Biochemist: The surface this nanobody covers on its target, a bacterial toxin, is made of strands and neighboring helices and loops.

The target sequence is: MYLAIKFSKSAFKHGITEADIRMAFDNVLYDERLDDSDGEEYINARFLLIGFDRNANLLEILYNIIDENTIKVFHAMKCRNIYLPRIKYKEN

The starting nanobody, numbered sequentially along its chain, is: QVQLVESGGGLVQPGGSLRLSCAASGFTFSKYNMNWYRQVPGQGLEWVTSILYNGAEGYADSVKGRFTVSRDNPKSTVSLQMNSLKPEDTGVYYCMASYPRRRRGFHWGQGTQVTVSS

The predicted pose of the binder on its target:
Amino acid sequence: MYLAIKFSKSAFKHGITEADIRMAFDNVLYDERLDDSDGEEYINARFLLIGFDRNANLLEILYNIIDENTIKVFHAMKCRNIYLPRIKYKEN
Amino acid sequence: QVQLVESGGGLVQPGGSLRLSCAASGFTFSKYNMNWYRQVPGQGLEWVTSILYNGAEGYADSVKGRFTVSRDNPKSTVSLQMNSLKPEDTGVYYCMASYPRRRRGFHWGQGTQVTVSS
Repeated sequence: MYLAIKFSKSAFKHGITEADIRMAFDNVLYDERLDDSDGEEYINARFLLIGFDRNANLLEILYNIIDENTIKVFHAMKCRNIYLPRIKYKEN
Repeated sequence: QVQLVESGGGLVQPGGSLRLSCAASGFTFSKYNMNWYRQVPGQGLEWVTSILYNGAEGYADSVKGRFTVSRDNPKSTVSLQMNSLKPEDTGVYYCMASYPRRRRGFHWGQGTQVTVSS
């Protein structure tokens, strides 16, 4: 089943193209639900994806799950160092 | 059992060169993206470079033109050639293997120390 990806205008604020964002979803390094840990249902829960663009640059991507088949990306840029420790945290 | 073992670190003067190597075992190496990270004193973890399963190479801006990543799938190794080293390159360098899908299968090595000091 193919996941539909929609984009808000803010997803492109930092100059990352739609093609590079789609590539990052195919080359995921890490993804994580960012909101609280209570296990409650969330209409606008935020998810972090770190993945590679077409040139192997690391991207940080934030998205919401809209329904069972659709997400909406609202942030994309070259990955900032503040998210890199999350990758190491999963090992330890 | 999965293993990643880095080697080649050491003490070098500014402007010098080092070549790091990472030997992998216990997984299908050719299907994984291979990554180099460094733990920099006072700045935490920093991505350095990656070489994807399809051969695409990516570099942090701070190392472009000085560092070159390569992989040898038959030997299950990834290498990092570091030239024109600077004191800010000092840190513990980690090899990391990541699977490209959202299954989040990745493995870290133990690290190798690189010290650039005059």

Structural biologist: The structures and binding outcomes here are all predictions, with no measurements behind them.

Biochemist: What happens with tryptophan in place of the binder's Asn33, in CDR1, and phenylalanine in place of Gly58, in CDR2?

Structural biologist: Predicted binding is greatly reduced. In the parent, the best design so far, Asn33 grazes target Asn27 and Phe52, and Gly58 grazes target Asn55 and Ala56. The mutant cannot be placed reliably; either large ring might crowd the interface.

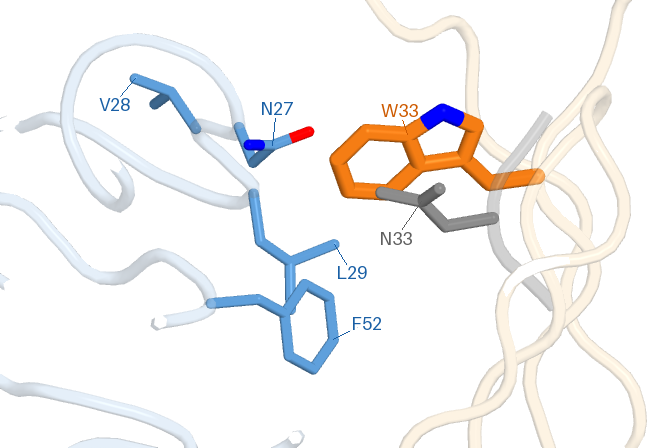
Tryptophan in place of Asn33 near target Asn27 and Phe52, with the old side chain gray, the new orange and target residues blue. In every panel, a dashed line is a polar contact in that particular model; the description keeps to bonds found in a majority of the models.

Biochemist: And serine in place of the binder's Ala56, in CDR2?

Structural biologist: It ranks lower. The alanine lightly touches the target's own Ala56, and with serine the binding arrangement becomes uncertain. So faint a contact doesn't explain why.

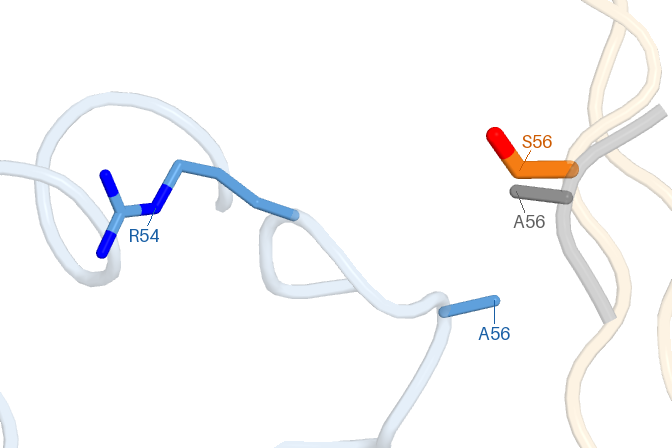
Serine in place of binder Ala56, beside target Arg54 and Ala56.

Biochemist: What about serine in place of Lys31, in CDR1, with aspartate in place of Tyr99, in CDR3?

Structural biologist: Predicted binding is greatly improved, and this becomes the parent. Before and after, position 31 has no steady contact and position 99 only brushes target Val28. Elsewhere, binder Arg103 gains a salt bridge to target Asp31 and Trp108 a hydrogen bond to target Ile87's backbone, while Trp47 leaves target Leu84. The benefit looks indirect, and neither edit can be credited alone.

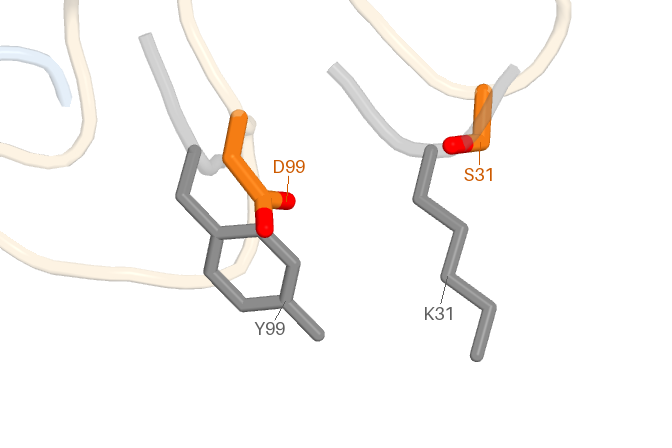
Aspartate in place of Tyr99 and serine in place of Lys31.

Biochemist: How does serine in place of Ala56 fare on this parent?

Structural biologist: It is again a poorer predicted binder. Alanine skims target Arg54 and Ala56, whereas serine hydrogen-bonds to that arginine's backbone. Perhaps the bond doesn't repay stripping water from the hydroxyl.

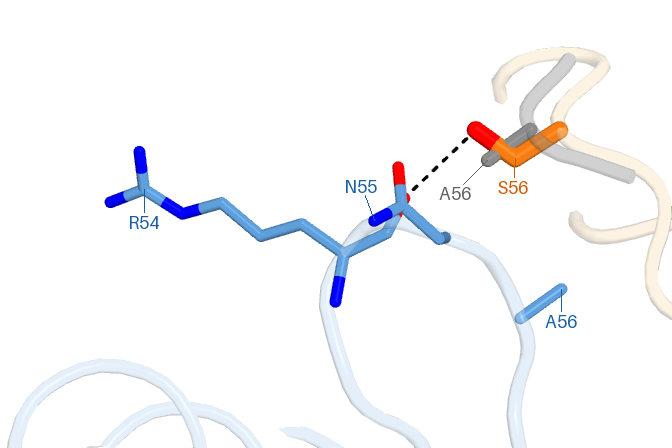
Serine in place of binder Ala56, with target Arg54, Asn55 and Ala56.

Biochemist: Threonine in place of Gly58?

Structural biologist: That ranks far worse. Glycine sits just against target Asn55 and Ala56, and with threonine no dependable complex emerges. There may be no room for a side chain.

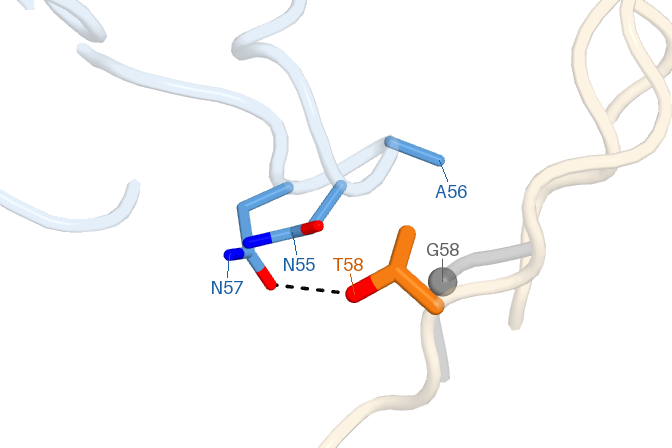
Threonine in place of Gly58, near target Asn55, Ala56 and Asn57.

Biochemist: Take phenylalanine in place of Tyr53, in CDR2, with arginine in place of Pro100, in CDR3.

Structural biologist: Predicted binding is essentially unchanged, so the parent stays. Either ring at 53 grazes target Asn27. Arginine rests against that asparagine as proline does, but trades a backbone hydrogen bond with target Val28 for a bond to target Asp26's backbone, possibly an even exchange.

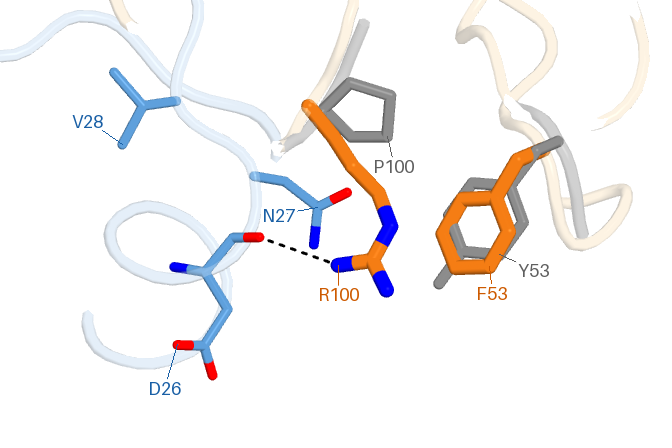
Arginine in place of Pro100 and phenylalanine in place of Tyr53, near target Asp26, Asn27 and Val28.

Biochemist: What does methionine in place of Arg104, in CDR3, do?

Structural biologist: It reduces predicted binding. Arginine pairs backbone to backbone with target Leu29, lies against Tyr30 and hydrogen-bonds to Asp31's backbone. Methionine keeps only the Tyr30 contact, and target Ile87 also loses its packing with binder Tyr37 and its bond to Trp108. A greasy chain alone seems insufficient.

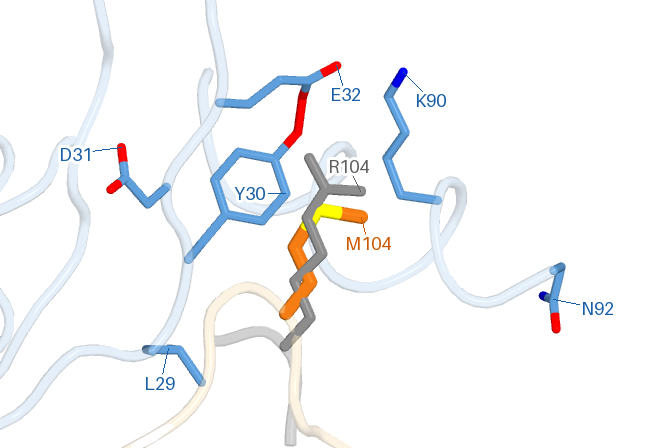
Methionine in place of Arg104, along target Leu29, Tyr30 and Asp31.

Biochemist: And leucine in place of Ser98, also in CDR3?

Structural biologist: The mutant ranks far lower. Serine just reaches target Leu29 and Phe52, while leucine leaves the docking unresolved. Those neighbors are hydrophobic, but the space is probably too tight.

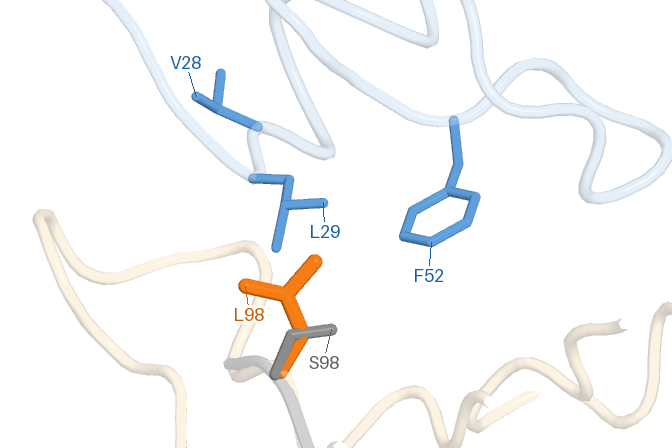
Leucine in place of Ser98, overlaid on the parent's pose near target Leu29 and Phe52.

Biochemist: How about tyrosine in place of Phe106, in CDR3?

Structural biologist: This is a better predicted binder and the new parent. The ring still lies against target Leu29, Tyr30 and Ile87, and now hydrogen-bonds to Ile87's backbone, presumably through the added hydroxyl. That apparently outweighs binder Tyr37 losing its packing on the same isoleucine.

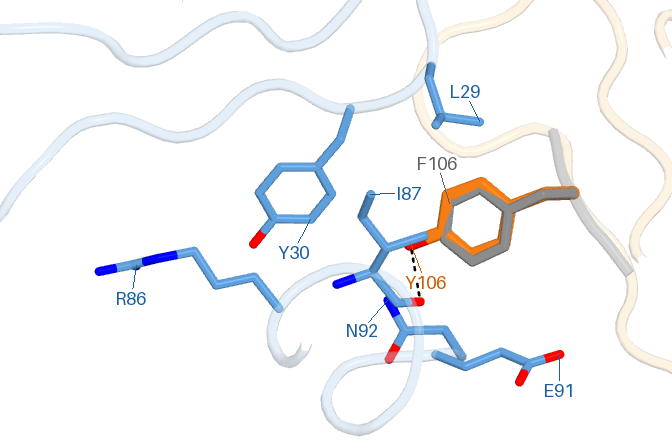
Tyrosine in place of Phe106, among target Leu29, Tyr30 and Ile87.

Biochemist: Asparagine in place of Tyr53, together with glycine in place of Arg104?

Structural biologist: The pair ranks worse. Position 53 loses its faint touch on target Asn27. Arg104's hold on target Leu29, Tyr30 and Asp31, which in this parent includes a salt bridge, gives way to a glancing contact with target Asn92. Binder Tyr106 also slips off Leu29. Losing arginine is the likelier cause, though the edits come together.

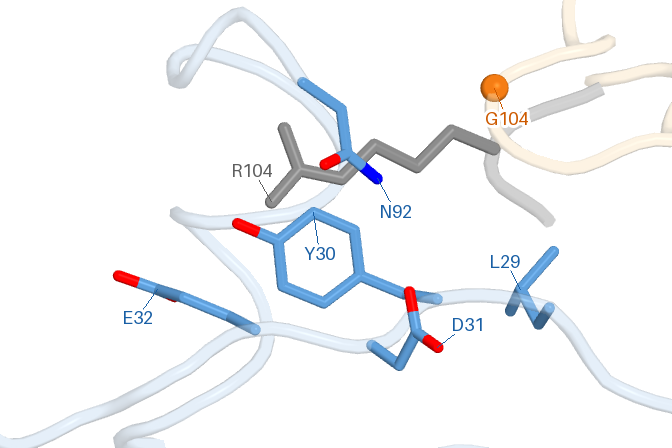
Glycine in place of Arg104, near target Leu29, Tyr30, Asp31 and Asn92.

Biochemist: What of leucine in place of Arg103, in CDR3?

Structural biologist: Predicted binding is improved, and the edit is carried forward. Arginine lies against target Val28 and Asp31, forming a salt bridge with the latter. Leucine gives up the bridge, keeps the packing and adds target Tyr30. Nonpolar coverage seems worth more here than charge.

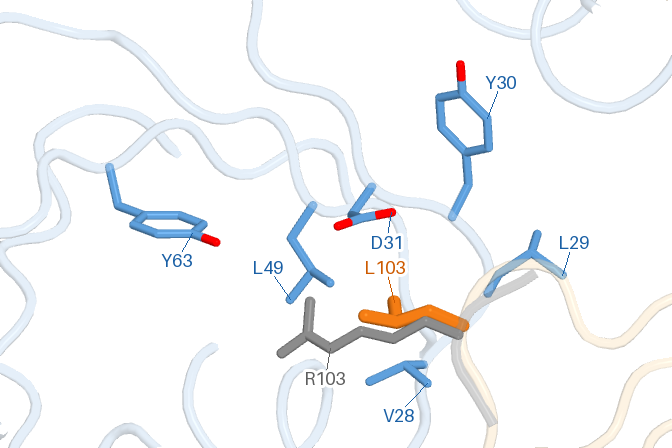
Leucine in place of Arg103, beside target Val28, Tyr30 and Asp31.

Biochemist: And arginine in place of Glu57, in CDR2?

Structural biologist: It ranks about level and isn't kept. Both side chains merely skim target Asn55 and Ala56, which may be why reversing the charge matters little.

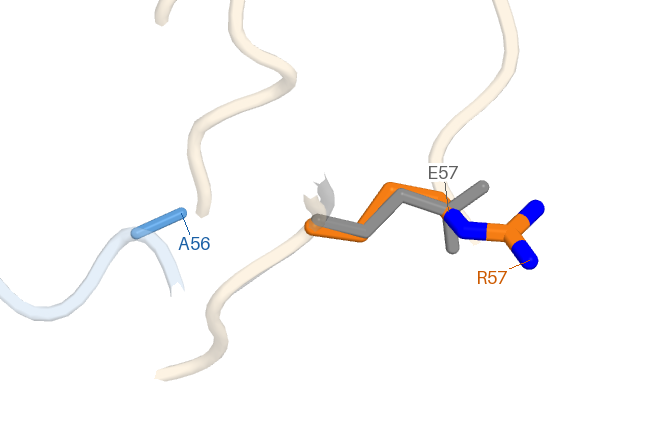
Arginine in place of Glu57, near target Ala56.

Biochemist: Isoleucine in place of Tyr106?

Structural biologist: Predicted binding is sharply reduced. Isoleucine retains target Leu29 but loses Tyr30 and Ile87, hydrogen bond included. Binder Pro100 and Arg104 lose their backbone pairing with the target, and Leu103 leaves Tyr30, suggesting that the ring braces the whole loop.

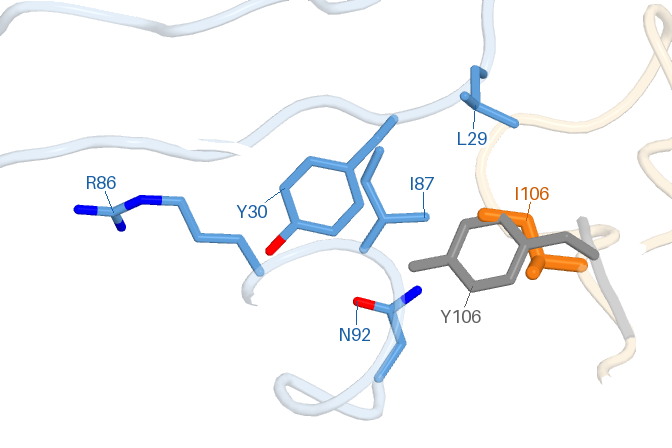
Isoleucine in place of Tyr106, with target Leu29, Tyr30 and Ile87.

Biochemist: How does aspartate in place of Gly58 do?

Structural biologist: It ranks far lower. Glycine's light contact with target Asn55 and Ala56 gives way to an uncertain placement, as with threonine. The position probably needs glycine's smallness or backbone freedom.

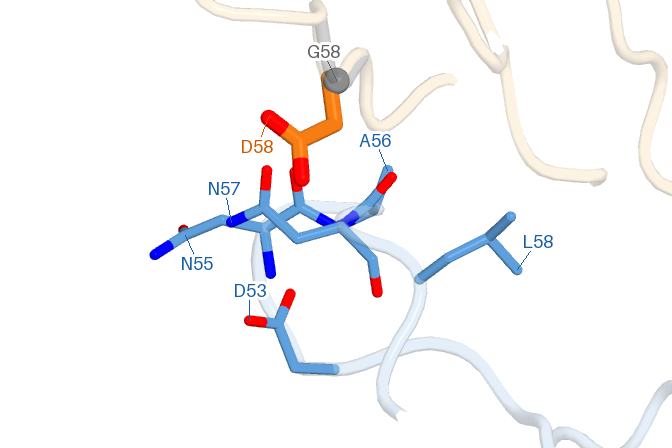
Aspartate in place of Gly58, overlaid on the parent's pose near target Asn55 and Ala56.

Biochemist: What about glycine in place of Arg104 by itself?

Structural biologist: That makes a much poorer predicted binder. Arginine's bonds to target Leu29 and Asp31 and its packing against Tyr30 and Asn92 shrink to a brush with Leu29. Binder Pro100 also loses its backbone bond to target Val28, and Tyr94 leaves target Lys88, so the loosening appears to spread.

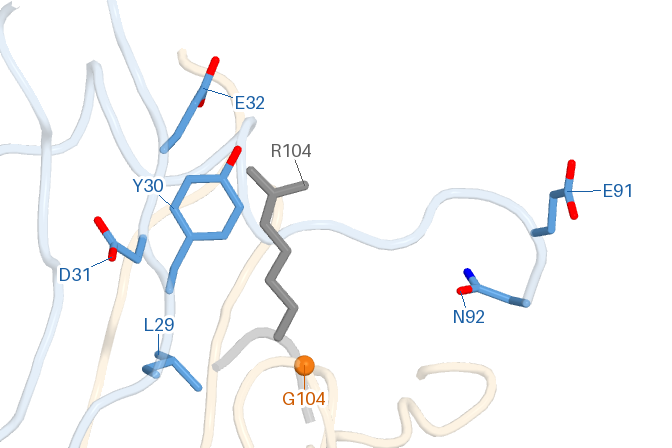
Glycine in place of Arg104, beside target Leu29, Tyr30, Asp31 and Asn92.

Biochemist: And lysine in place of Arg104?

Structural biologist: It too ranks far worse. Lysine preserves the backbone pairing with target Leu29 and the packing against Tyr30 and Asn92, but loses the hydrogen bond and salt bridge to Asp31. This implies that positive charge is not enough without arginine's longer reach and forked guanidinium group.

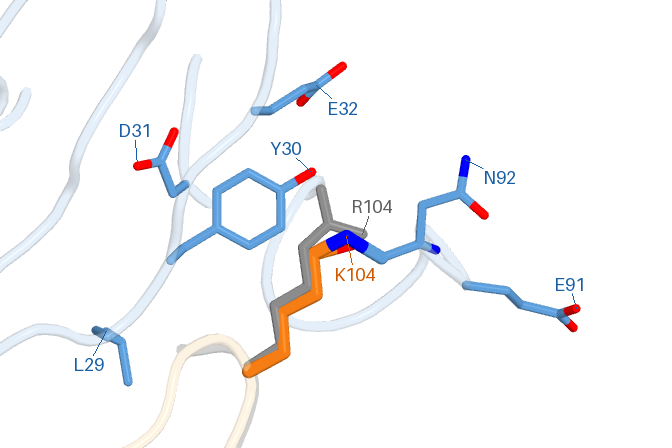
Lysine in place of Arg104, near target Tyr30, Asp31 and Asn92.

Biochemist: Consider threonine in place of Ser98 with lysine in place of Arg101, both in CDR3.

Structural biologist: Predicted binding is greatly reduced. Position 101 grazes target Val28 either way. Threonine presses on target Leu29, which serine hardly reaches, while binder Met96 loses its contact there. The extra methyl may displace a better partner, but the lysine could contribute.

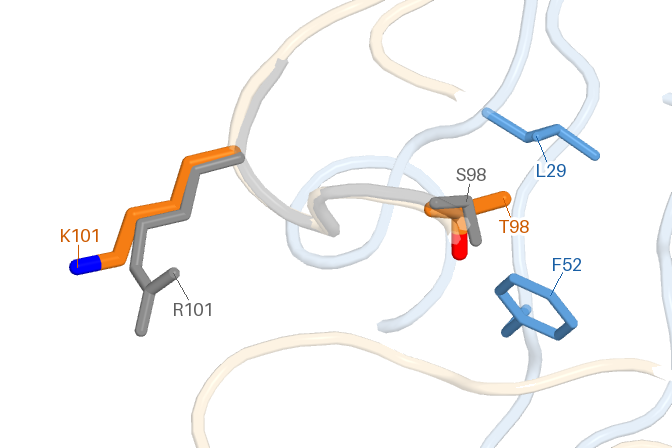
Threonine in place of Ser98 and lysine in place of Arg101, with target Leu29 and Phe52.

Biochemist: Serine in place of Asn33, with valine in place of Ser98?

Structural biologist: This mutant ranks far lower. In the parent, Asn33 hydrogen-bonds to target Asn27, and Ser98 lightly touches target Leu29 and Phe52. The mutant has no trustworthy arrangement; a lost bond, crowding at 98, or both could be responsible.

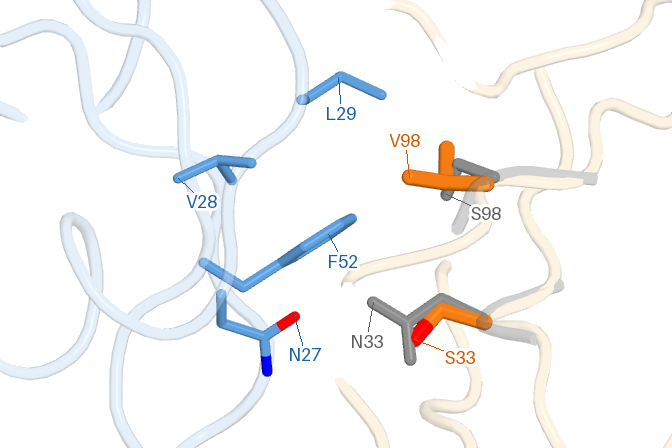
Valine in place of Ser98 and serine in place of Asn33, overlaid on the parent's pose near target Asn27, Leu29 and Phe52.

Biochemist: Which design ranks highest overall?

Structural biologist: The one carrying Ser31, Asp99, Leu103 and Tyr106. It is a far better predicted binder than the start, with a confidently modelled interface.

Its sequence is: QVQLVESGGGLVQPGGSLRLSCAASGFTFSSYNMNWYRQVPGQGLEWVTSILYNGAEGYADSVKGRFTVSRDNPKSTVSLQMNSLKPEDTGVYYCMASDPRRLRGYHWGQGTQVTVSS

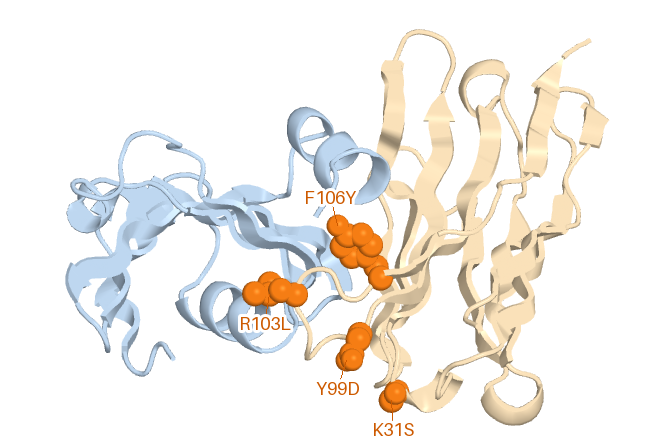
The final complex, with the target pale blue, the binder pale orange and side chains that differ from the start as orange spheres.

Biochemist: So what does this target want from a binder?

Structural biologist: The predictions favor a CDR3 laid along target Val28 to Asp31, with backbone pairing from binder positions 100 and 104. They favor nonpolar leucine at 103, arginine at 104 to engage target Asp31, and tyrosine at 106 to span target Leu29, Tyr30 and Ile87. Binder Ser31 and Asp99 are favored as a pair.

Around that core, binder Trp47, Leu52 and Met96 cover target Leu58, Phe52 and Leu29 respectively, Trp108 holds the target helix at Ile87 and Lys88, and Asn33 bonds to target Asn27. The predictions argue against a side chain at binder position 58, extra bulk at 98, serine at 56, losing the ring at 106, and replacing Arg104, even with lysine.